# Side-chain substitutions in a nanobody against a Mesorhizobium DUF982 domain-containing protein

Target sequence: MATHWFSPPVYVRTDRPGVTYGCNSVEGAAEELLKWTKMGPKWRKAVQVCIDAVEDRATPEEARKAFEAAAKEEGMLLPQ

Starting nanobody, numbered sequentially along the chain: QVQLVESGGGSVQAGGSLRLSCAASGKTEAFNVFGWFRQAPGKEREGVAALRRIRGSTYYADSVKGRFTVSLDNAKNTVYLQMNSLKPEDTALYYCAARLLSSGGYLSPSQYNYWGQGTQVTVSA

Predicted starting complex, target first:
Amino acid sequence: MATHWFSPPVYVRTDRPGVTYGCNSVEGAAEELLKWTKMGPKWRKAVQVCIDAVEDRATPEEARKAFEAAAKEEGMLLPQ
Amino acid sequence: QVQLVESGGGSVQAGGSLRLSCAASGKTEAFNVFGWFRQAPGKEREGVAALRRIRGSTYYADSVKGRFTVSLDNAKNTVYLQMNSLKPEDTALYYCAARLLSSGGYLSPSQYNYWGQGTQVTVSA
């Protein structure tokens, strides 16, 4: 039920040109991960950590770090 | 490229049993909740059973409690619905569905992102 917030946001580009997303929740991170296509090692880790975090078996900060690494791997990570 | 494929449907007499399977492929690591739904002609799609993968929690519609069991083979990415003591009222097209989030509404069709094409179950009196 409760959203799993984290801070600072992880900024990522989206599939819409010129549109960026400041992701600040595990739920938001998970939805972005589902859009991505490379499915590399960091992506796989981030998906697992996000699922664990929504199940309260990992912290939102762990998910933030894993998502940031996956965003870098996918080429979607933006500087703040 | 997520794909959910149901199988195991068929015809059976009342009191019989069937086991449905749902094989998941694609981005299956992202699925945390699996659900079984059914739709009889002229009726709305209704939730039958659901399972949270990590937590292991299961949820059932009152009409099937004690008769149906949902389970998961995580290694095969396959969800099962064991249906025992079948009744004519169980006749429907059965769908497998999957979602990432575990924020409740496990038997609500609107909460699921990915759907199979369905498998027919027919229970004769």

All structures and effects on binding described here are computed predictions, and none has been measured.

## Trial 1: glycine in place of Lys27, valine in place of Leu100

In summary, this pair of substitutions in CDR1 and CDR3 is a predicted setback. Both shorten a side chain, and glycine also removes a positive charge. Neither the start nor the variant docks convincingly, so contacts cannot explain the result, and the start remains the working design.

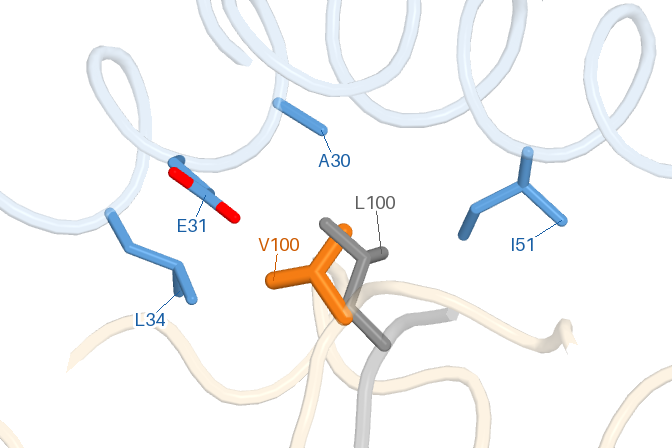
Valine in place of Leu100 with target Ala30, Glu31, Leu34 and Ile51, showing the old side chain in gray, the new in orange and the target's residues in blue. Here and below, any dashes link polar atoms that lie close in one sampled model; the text goes by what most predictions agree on, which may be fewer bonds.

## Trial 2: leucine in place of Phe31, valine in place of Leu101

With these substitutions included, the binder is expected to track the working design closely. Both positions, in CDR1 and CDR3, stay hydrophobic but become smaller. The binder's placement is still uncertain, and neither change is kept.

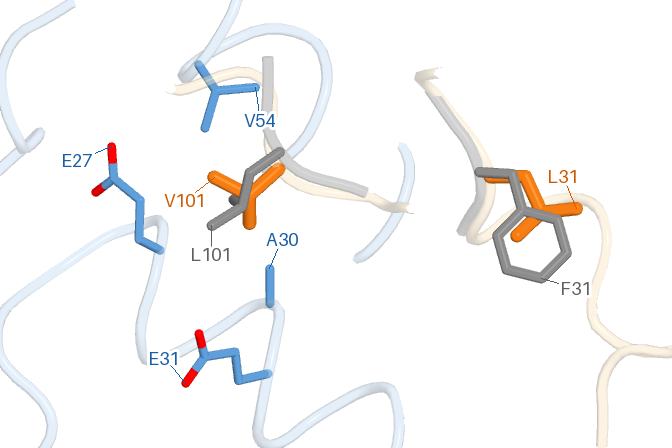
Valine in place of Leu101 and leucine in place of Phe31, with target Glu27, Ala30, Glu31 and Val54.

## Trial 3: tyrosine in place of Lys27, proline in place of Ile54, isoleucine in place of Leu100

The binder is changed in all three loops, and what follows for binding is a predicted impairment. The variant trades a charge for a ring, constrains the CDR2 backbone and moves a branch point in CDR3. Without a reliable complex the cause is unknown, and all three are dropped.

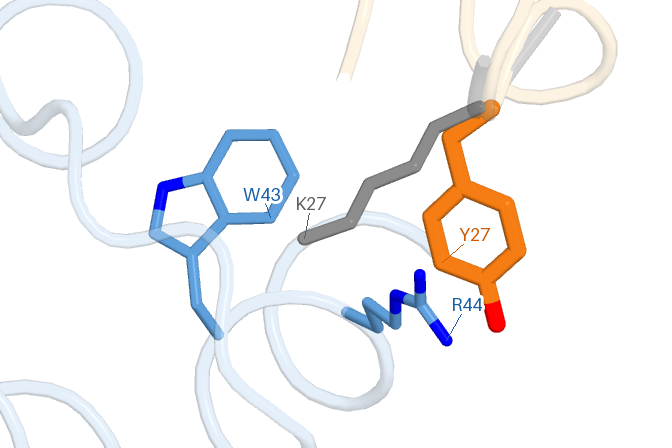
Tyrosine in place of Lys27 with target Trp43 and Arg44, the old binder laid onto the new pose.

## Trial 4: leucine in place of Asn32, isoleucine in place of Leu101

The short prediction for this pair is likely worse binding. CDR1 loses an amide capable of hydrogen bonding, while CDR3 exchanges one isomer for another. Again there are no dependable contacts to interpret, and the start is retained.

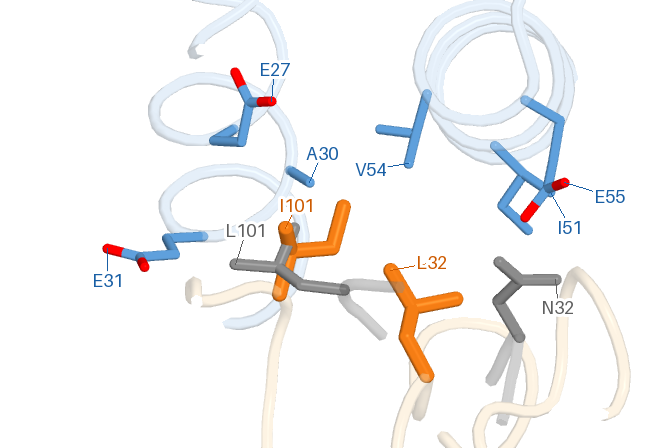
Isoleucine in place of Leu101 and leucine in place of Asn32, with target Glu27, Ala30, Ile51 and Glu55.

## Trial 5: valine in place of Glu29, asparagine in place of Ile54

Computed against the working design, these substitutions are positive for binding. A credible complex now appears. Val29 in CDR1 makes no consistent contact, and Asn54 in CDR2 only grazes target Ile51, Glu55 and Arg57. Removing an acid or placing a polar group near those charges may help, but such sparse contacts do not settle it. Both are carried forward.

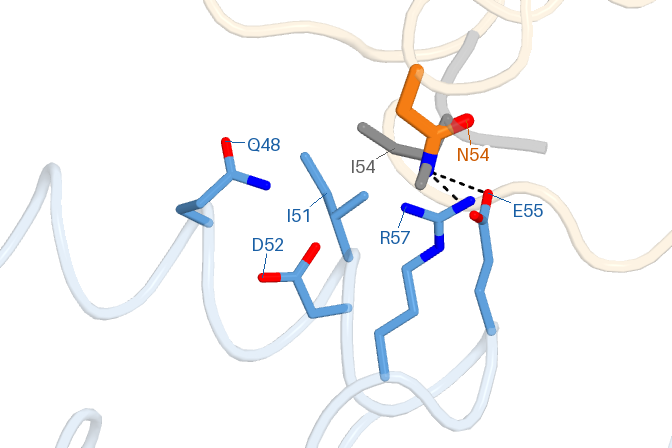
Asparagine in place of Ile54, with target Gln48, Ile51, Asp52, Glu55 and Arg57.

## Trial 6: methionine in place of Leu100, aspartate in place of Ser108

This CDR3 variant shows greatly improved binding in the model. Met100 lies against the same hydrophobic patch as the leucine, formed by target Ala30, Leu34, Val47 and Ile51, and its flexible, unbranched chain may fit it better. Position 108 makes no stable contact before or after, although its contribution cannot be excluded.

Elsewhere, binder Val29 gains target Trp43, binder Tyr114 replaces Phe31 against target Leu34, and binder Leu101 loses target Ile51. The variant becomes the working design.

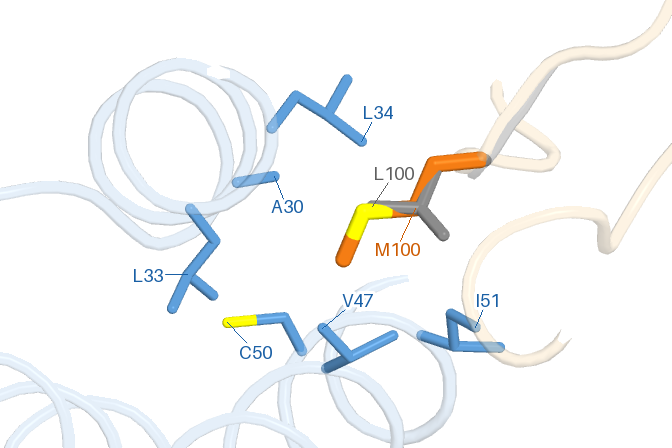
Methionine in place of Leu100, with target Ala30, Leu34, Val47 and Ile51.

## Trial 7: isoleucine in place of Lys27, lysine in place of Arg55, phenylalanine in place of Ser103

Taken together, these three are a large predicted setback. In the working design, Lys27 hydrogen-bonds to the backbone of target Leu34 and Trp36 and rests against Met39 and Trp43. Binder Arg55 forms a salt bridge and a backbone hydrogen bond with target Glu55, despite nearby Arg57, and binder Ser103 touches target Met1.

The variant has no trustworthy pose and is discarded. Isoleucine cannot supply the lysine's hydrogen bonds, which is one plausible cause among the three changes.

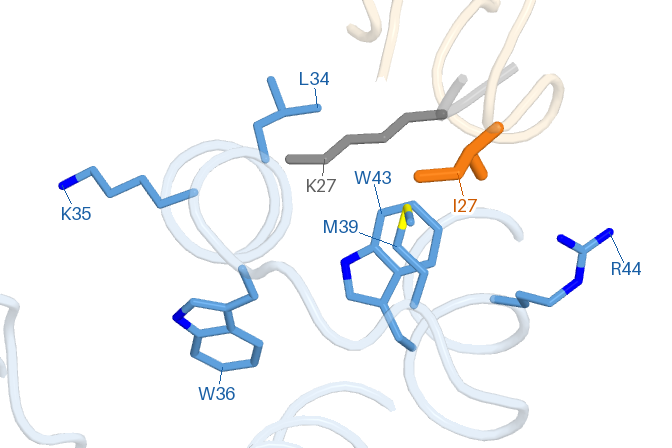
Isoleucine in place of Lys27 with target Leu34, Trp36, Met39 and Trp43, the variant laid onto the earlier design's pose.

## Trial 8: glycine in place of Ser103, tyrosine in place of Leu107, threonine in place of Asn113

As long as these CDR3 substitutions are included, the binder is predicted to outbind the working design. Their own contacts do not explain this. Gly103 only brushes target Met1 and Val54, Thr113 loosens the asparagine's contact with target Leu34, and position 107 remains unengaged.

Binder Leu101 regains target Ile51 while binder Tyr114 leaves target Leu34, so the loop may be settling differently. All three are kept.

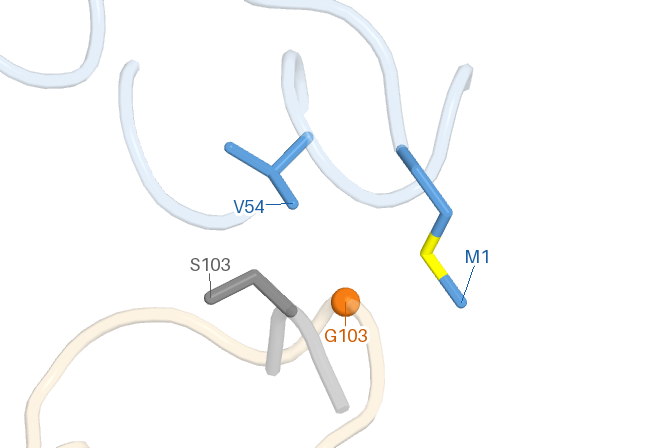
Glycine in place of Ser103, with target Met1 and Val54.

## Trial 9: phenylalanine in place of Val29, aspartate in place of Asn32

CDR1 is changed at two positions, and the predicted consequence is impaired binding. Phe29 lies against target Arg44 and Val47, leaving the valine's partner, Trp43, to the binder's Ala30. Asp32 still touches target Ile51, but the amide's hydrogen bond to target Glu55 gives way to two neighboring negative charges.

Binder Ser102 also stops packing against that glutamate, and binder Arg52 approaches the like-charged target Arg57. Repulsion may therefore contribute, and the pair is dropped.

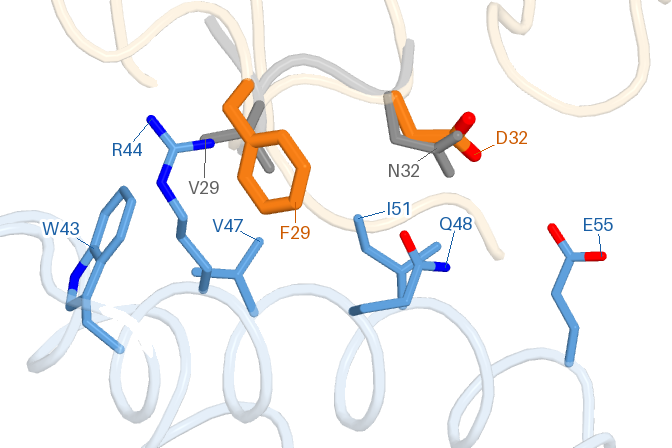
Phenylalanine in place of Val29 and aspartate in place of Asn32, with target Trp43, Arg44, Val47, Ile51 and Glu55.

## Trial 10: isoleucine in place of Lys27, arginine in place of Asn32

In short, the model expects much worse binding from this pair. The binder no longer docks reliably. Isoleucine again removes the lysine's bonds to the target backbone, while arginine, though opposite in charge to target Glu55, may be too long for the asparagine's place beside target Ile51. Neither is adopted.

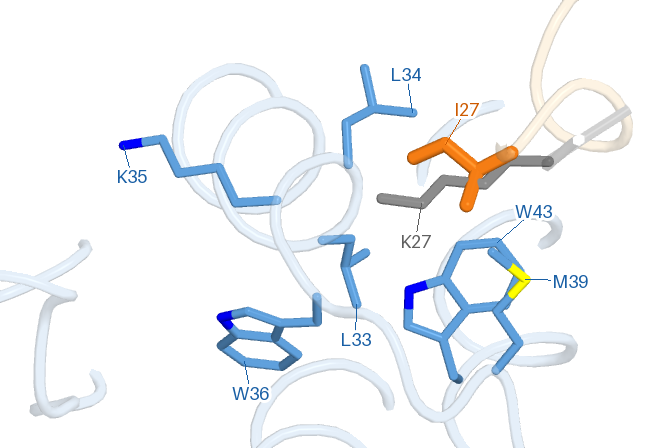
Isoleucine in place of Lys27, with target Leu34, Trp36, Met39 and Trp43.

## Trial 11: aspartate in place of Leu101, glycine in place of Ser102, asparagine in place of Gly103

Against the working design, the computed outcome is strongly negative for binding. Leu101 had covered target Glu27, Ala30, Cys50, Ile51 and Val54, a largely nonpolar surface with one acid, which should suit aspartate poorly. Glycine removes the hydroxyl through which Ser102 can bond to target Glu55, and asparagine adds bulk where contact was faint. No dependable pose remains to separate these effects, and the variant is set aside.

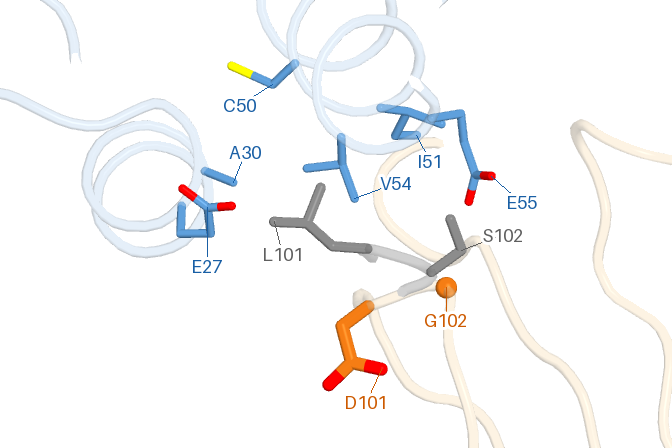
Aspartate in place of Leu101 and glycine in place of Ser102, with target Glu27, Ala30, Cys50, Ile51, Val54 and Glu55.

## Trial 12: valine in place of Ser102, alanine in place of Gly103

This variant shows reduced binding in the prediction. Val102 merely skims target Met1, Val54 and Glu55, and Ala103 scarcely reaches Met1. Binder Arg52 again nears target Arg57. Losing the serine's hydrogen bond to Glu55 is a plausible cost, although the alanine may also restrict the loop. The working design stands.

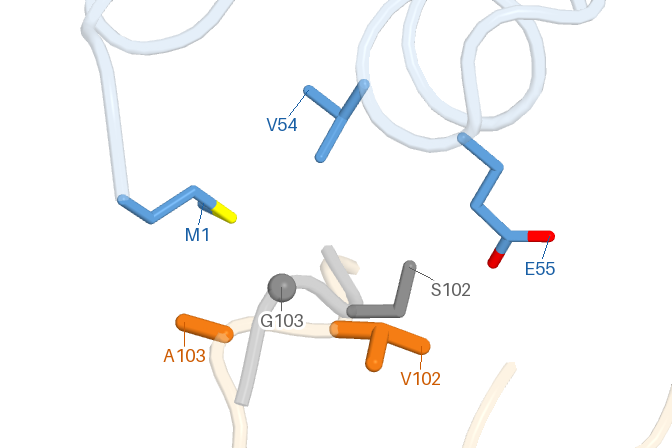
Valine in place of Ser102 and alanine in place of Gly103, with target Met1, Val54 and Glu55.

## Trial 13: alanine in place of Val29, tyrosine in place of Arg55

The summary for this pair is a predicted neutral change. Ala29 gives up the valine's packing against target Trp43, keeping only light contacts. Binder Arg55, whose only notable interaction is now its proximity to the positive target Arg57, becomes a tyrosine that hydrogen-bonds to that residue and lies against it. A loss and a gain may cancel, and neither substitution is kept.

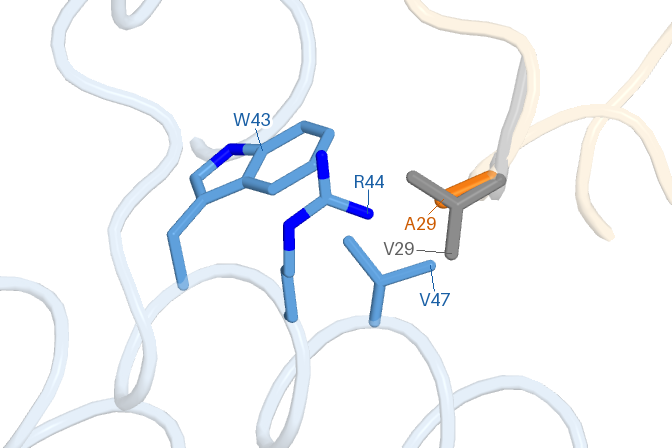
Alanine in place of Val29, with target Trp43, Arg44 and Val47.

## Trial 14: aspartate in place of Lys27, serine in place of Asn32

With both substitutions present, the binder is expected to fall far short of the working design. Asp27 forms a salt bridge with target Arg44 but loses the lysine's backbone bonds and its contact with target Met39 and Trp43. Ser32 keeps target Ile51 but no longer bonds to Glu55. The new ion pair apparently cannot repay these losses, and the variant is dropped.

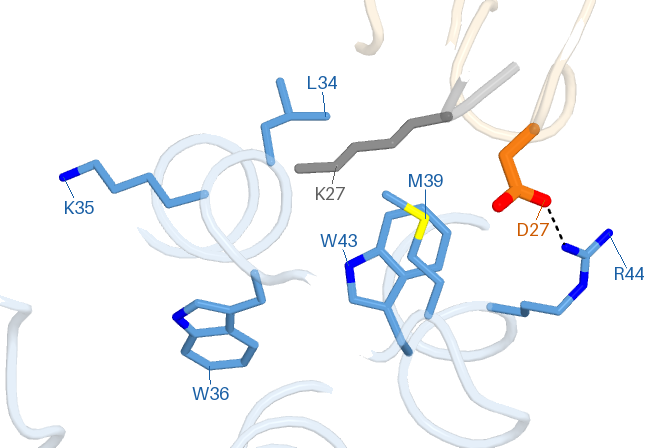
Aspartate in place of Lys27, with target Leu34, Trp36, Met39, Trp43 and Arg44.

## Trial 15: aspartate in place of Asn32, tyrosine in place of Arg55

The binder is changed in CDR1 and CDR2, and a severe impairment is predicted to follow. Tyr55 relieves the repulsion with target Arg57, lies against it and Glu55, and hydrogen-bonds to target Asp52. Asp32 keeps target Ile51 but loses the bond to Glu55, and binder Ser102 again loses its packing there. Since the tyrosine was tolerated in trial 13, the aspartate is the likelier cause. Neither is retained.

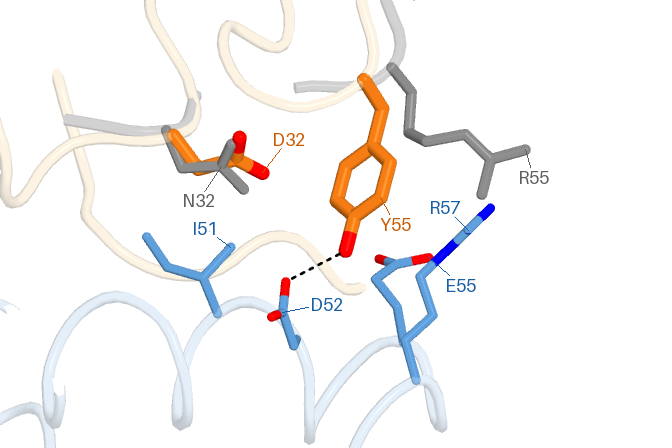
Tyrosine in place of Arg55 and aspartate in place of Asn32, with target Ile51, Asp52, Glu55 and Arg57.

## Trial 16: leucine in place of Phe31, lysine in place of Asn54

The short prediction here is likely better binding. Whereas Asn54 hardly met the target, Lys54 runs along target Ile51, hydrogen-bonds to Gln48 and forms a salt bridge with Asp52, apparently outweighing its closeness to Arg57. The backbone of binder Val29 also bonds to target Gln48. Position 31 has no lasting contact in either form, so lysine is the more probable contributor, though it is not tested alone. Both enter the working design.

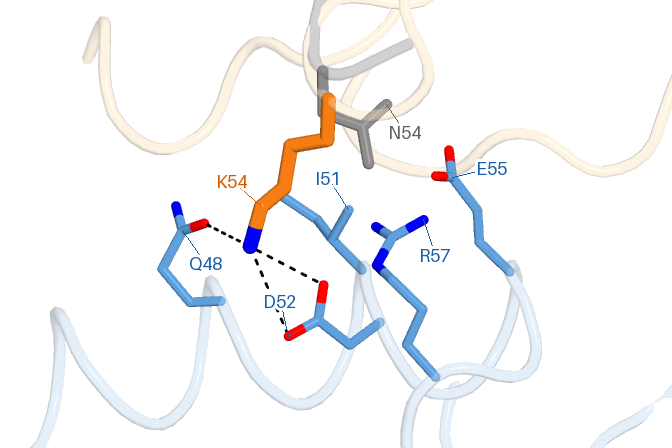
Lysine in place of Asn54, with target Gln48, Ile51, Asp52 and Arg57.

## Trial 17: glutamine in place of Arg55, phenylalanine in place of Leu101, alanine in place of Ser102

Compared with the working design, this set is computed to be negative for binding. Gln55 removes a charge near target Arg57 but makes little contact, and binder Arg52 now sits near that arginine. Phe101 keeps target Ala30, Ile51 and Val54 but loses Glu27. Ala102 touches target Glu55 without the serine's hydrogen bond. These losses may outweigh binder Val29's added packing against target Val47 and Gln48, and the set is dropped.

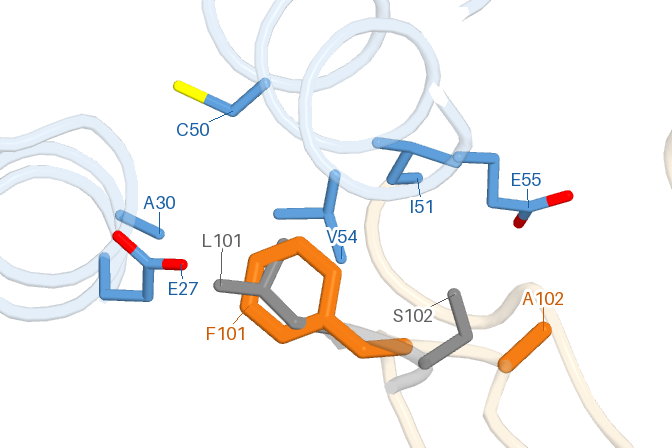
Phenylalanine in place of Leu101 and alanine in place of Ser102, with target Glu27, Ala30, Ile51, Val54 and Glu55.

## The final design and what the target favors

The best design overall comes from trial 16 and carries Val29, Leu31, Lys54, Met100, Gly103, Tyr107, Asp108 and Thr113. Its interface is modelled with confidence, and it is predicted to bind far better than the start.

Final sequence: QVQLVESGGGSVQAGGSLRLSCAASGKTVALNVFGWFRQAPGKEREGVAALRRKRGSTYYADSVKGRFTVSLDNAKNTVYLQMNSLKPEDTALYYCAARMLSGGGYYDPSQYTYWGQGTQVTVSA

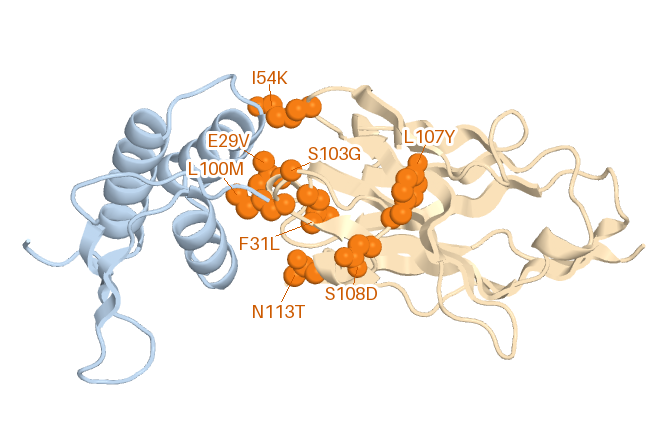
The whole final complex, with the target in pale blue, the binder in pale orange and the side chains that differ from the start as orange spheres.

Because every trial combines substitutions, preferences at single positions are inferences. The predictions favor a hydrophobic center in CDR3, with Met100 on target Ala30, Leu34, Val47 and Ile51, and Leu101 extending the cover to target Val54. Valine at binder position 29 adds packing against target Trp43.

Around this center they favor well-placed hydrogen-bond donors. Binder Lys27 reaches the backbone of target Leu34 and Trp36, and binder Lys54 engages target Gln48 and Asp52. Target Glu55 receives hydrogen bonds from binder Asn32 and Ser102 and a salt bridge from binder Arg52. Binder position 55, beside target Arg57, appears more tolerant.

The predictions disfavor acids at binder positions 27, 32 and 101, and more broadly the replacement of Lys27, Asn32 or Ser102, since every variant that alters one of these three is modelled to bind worse.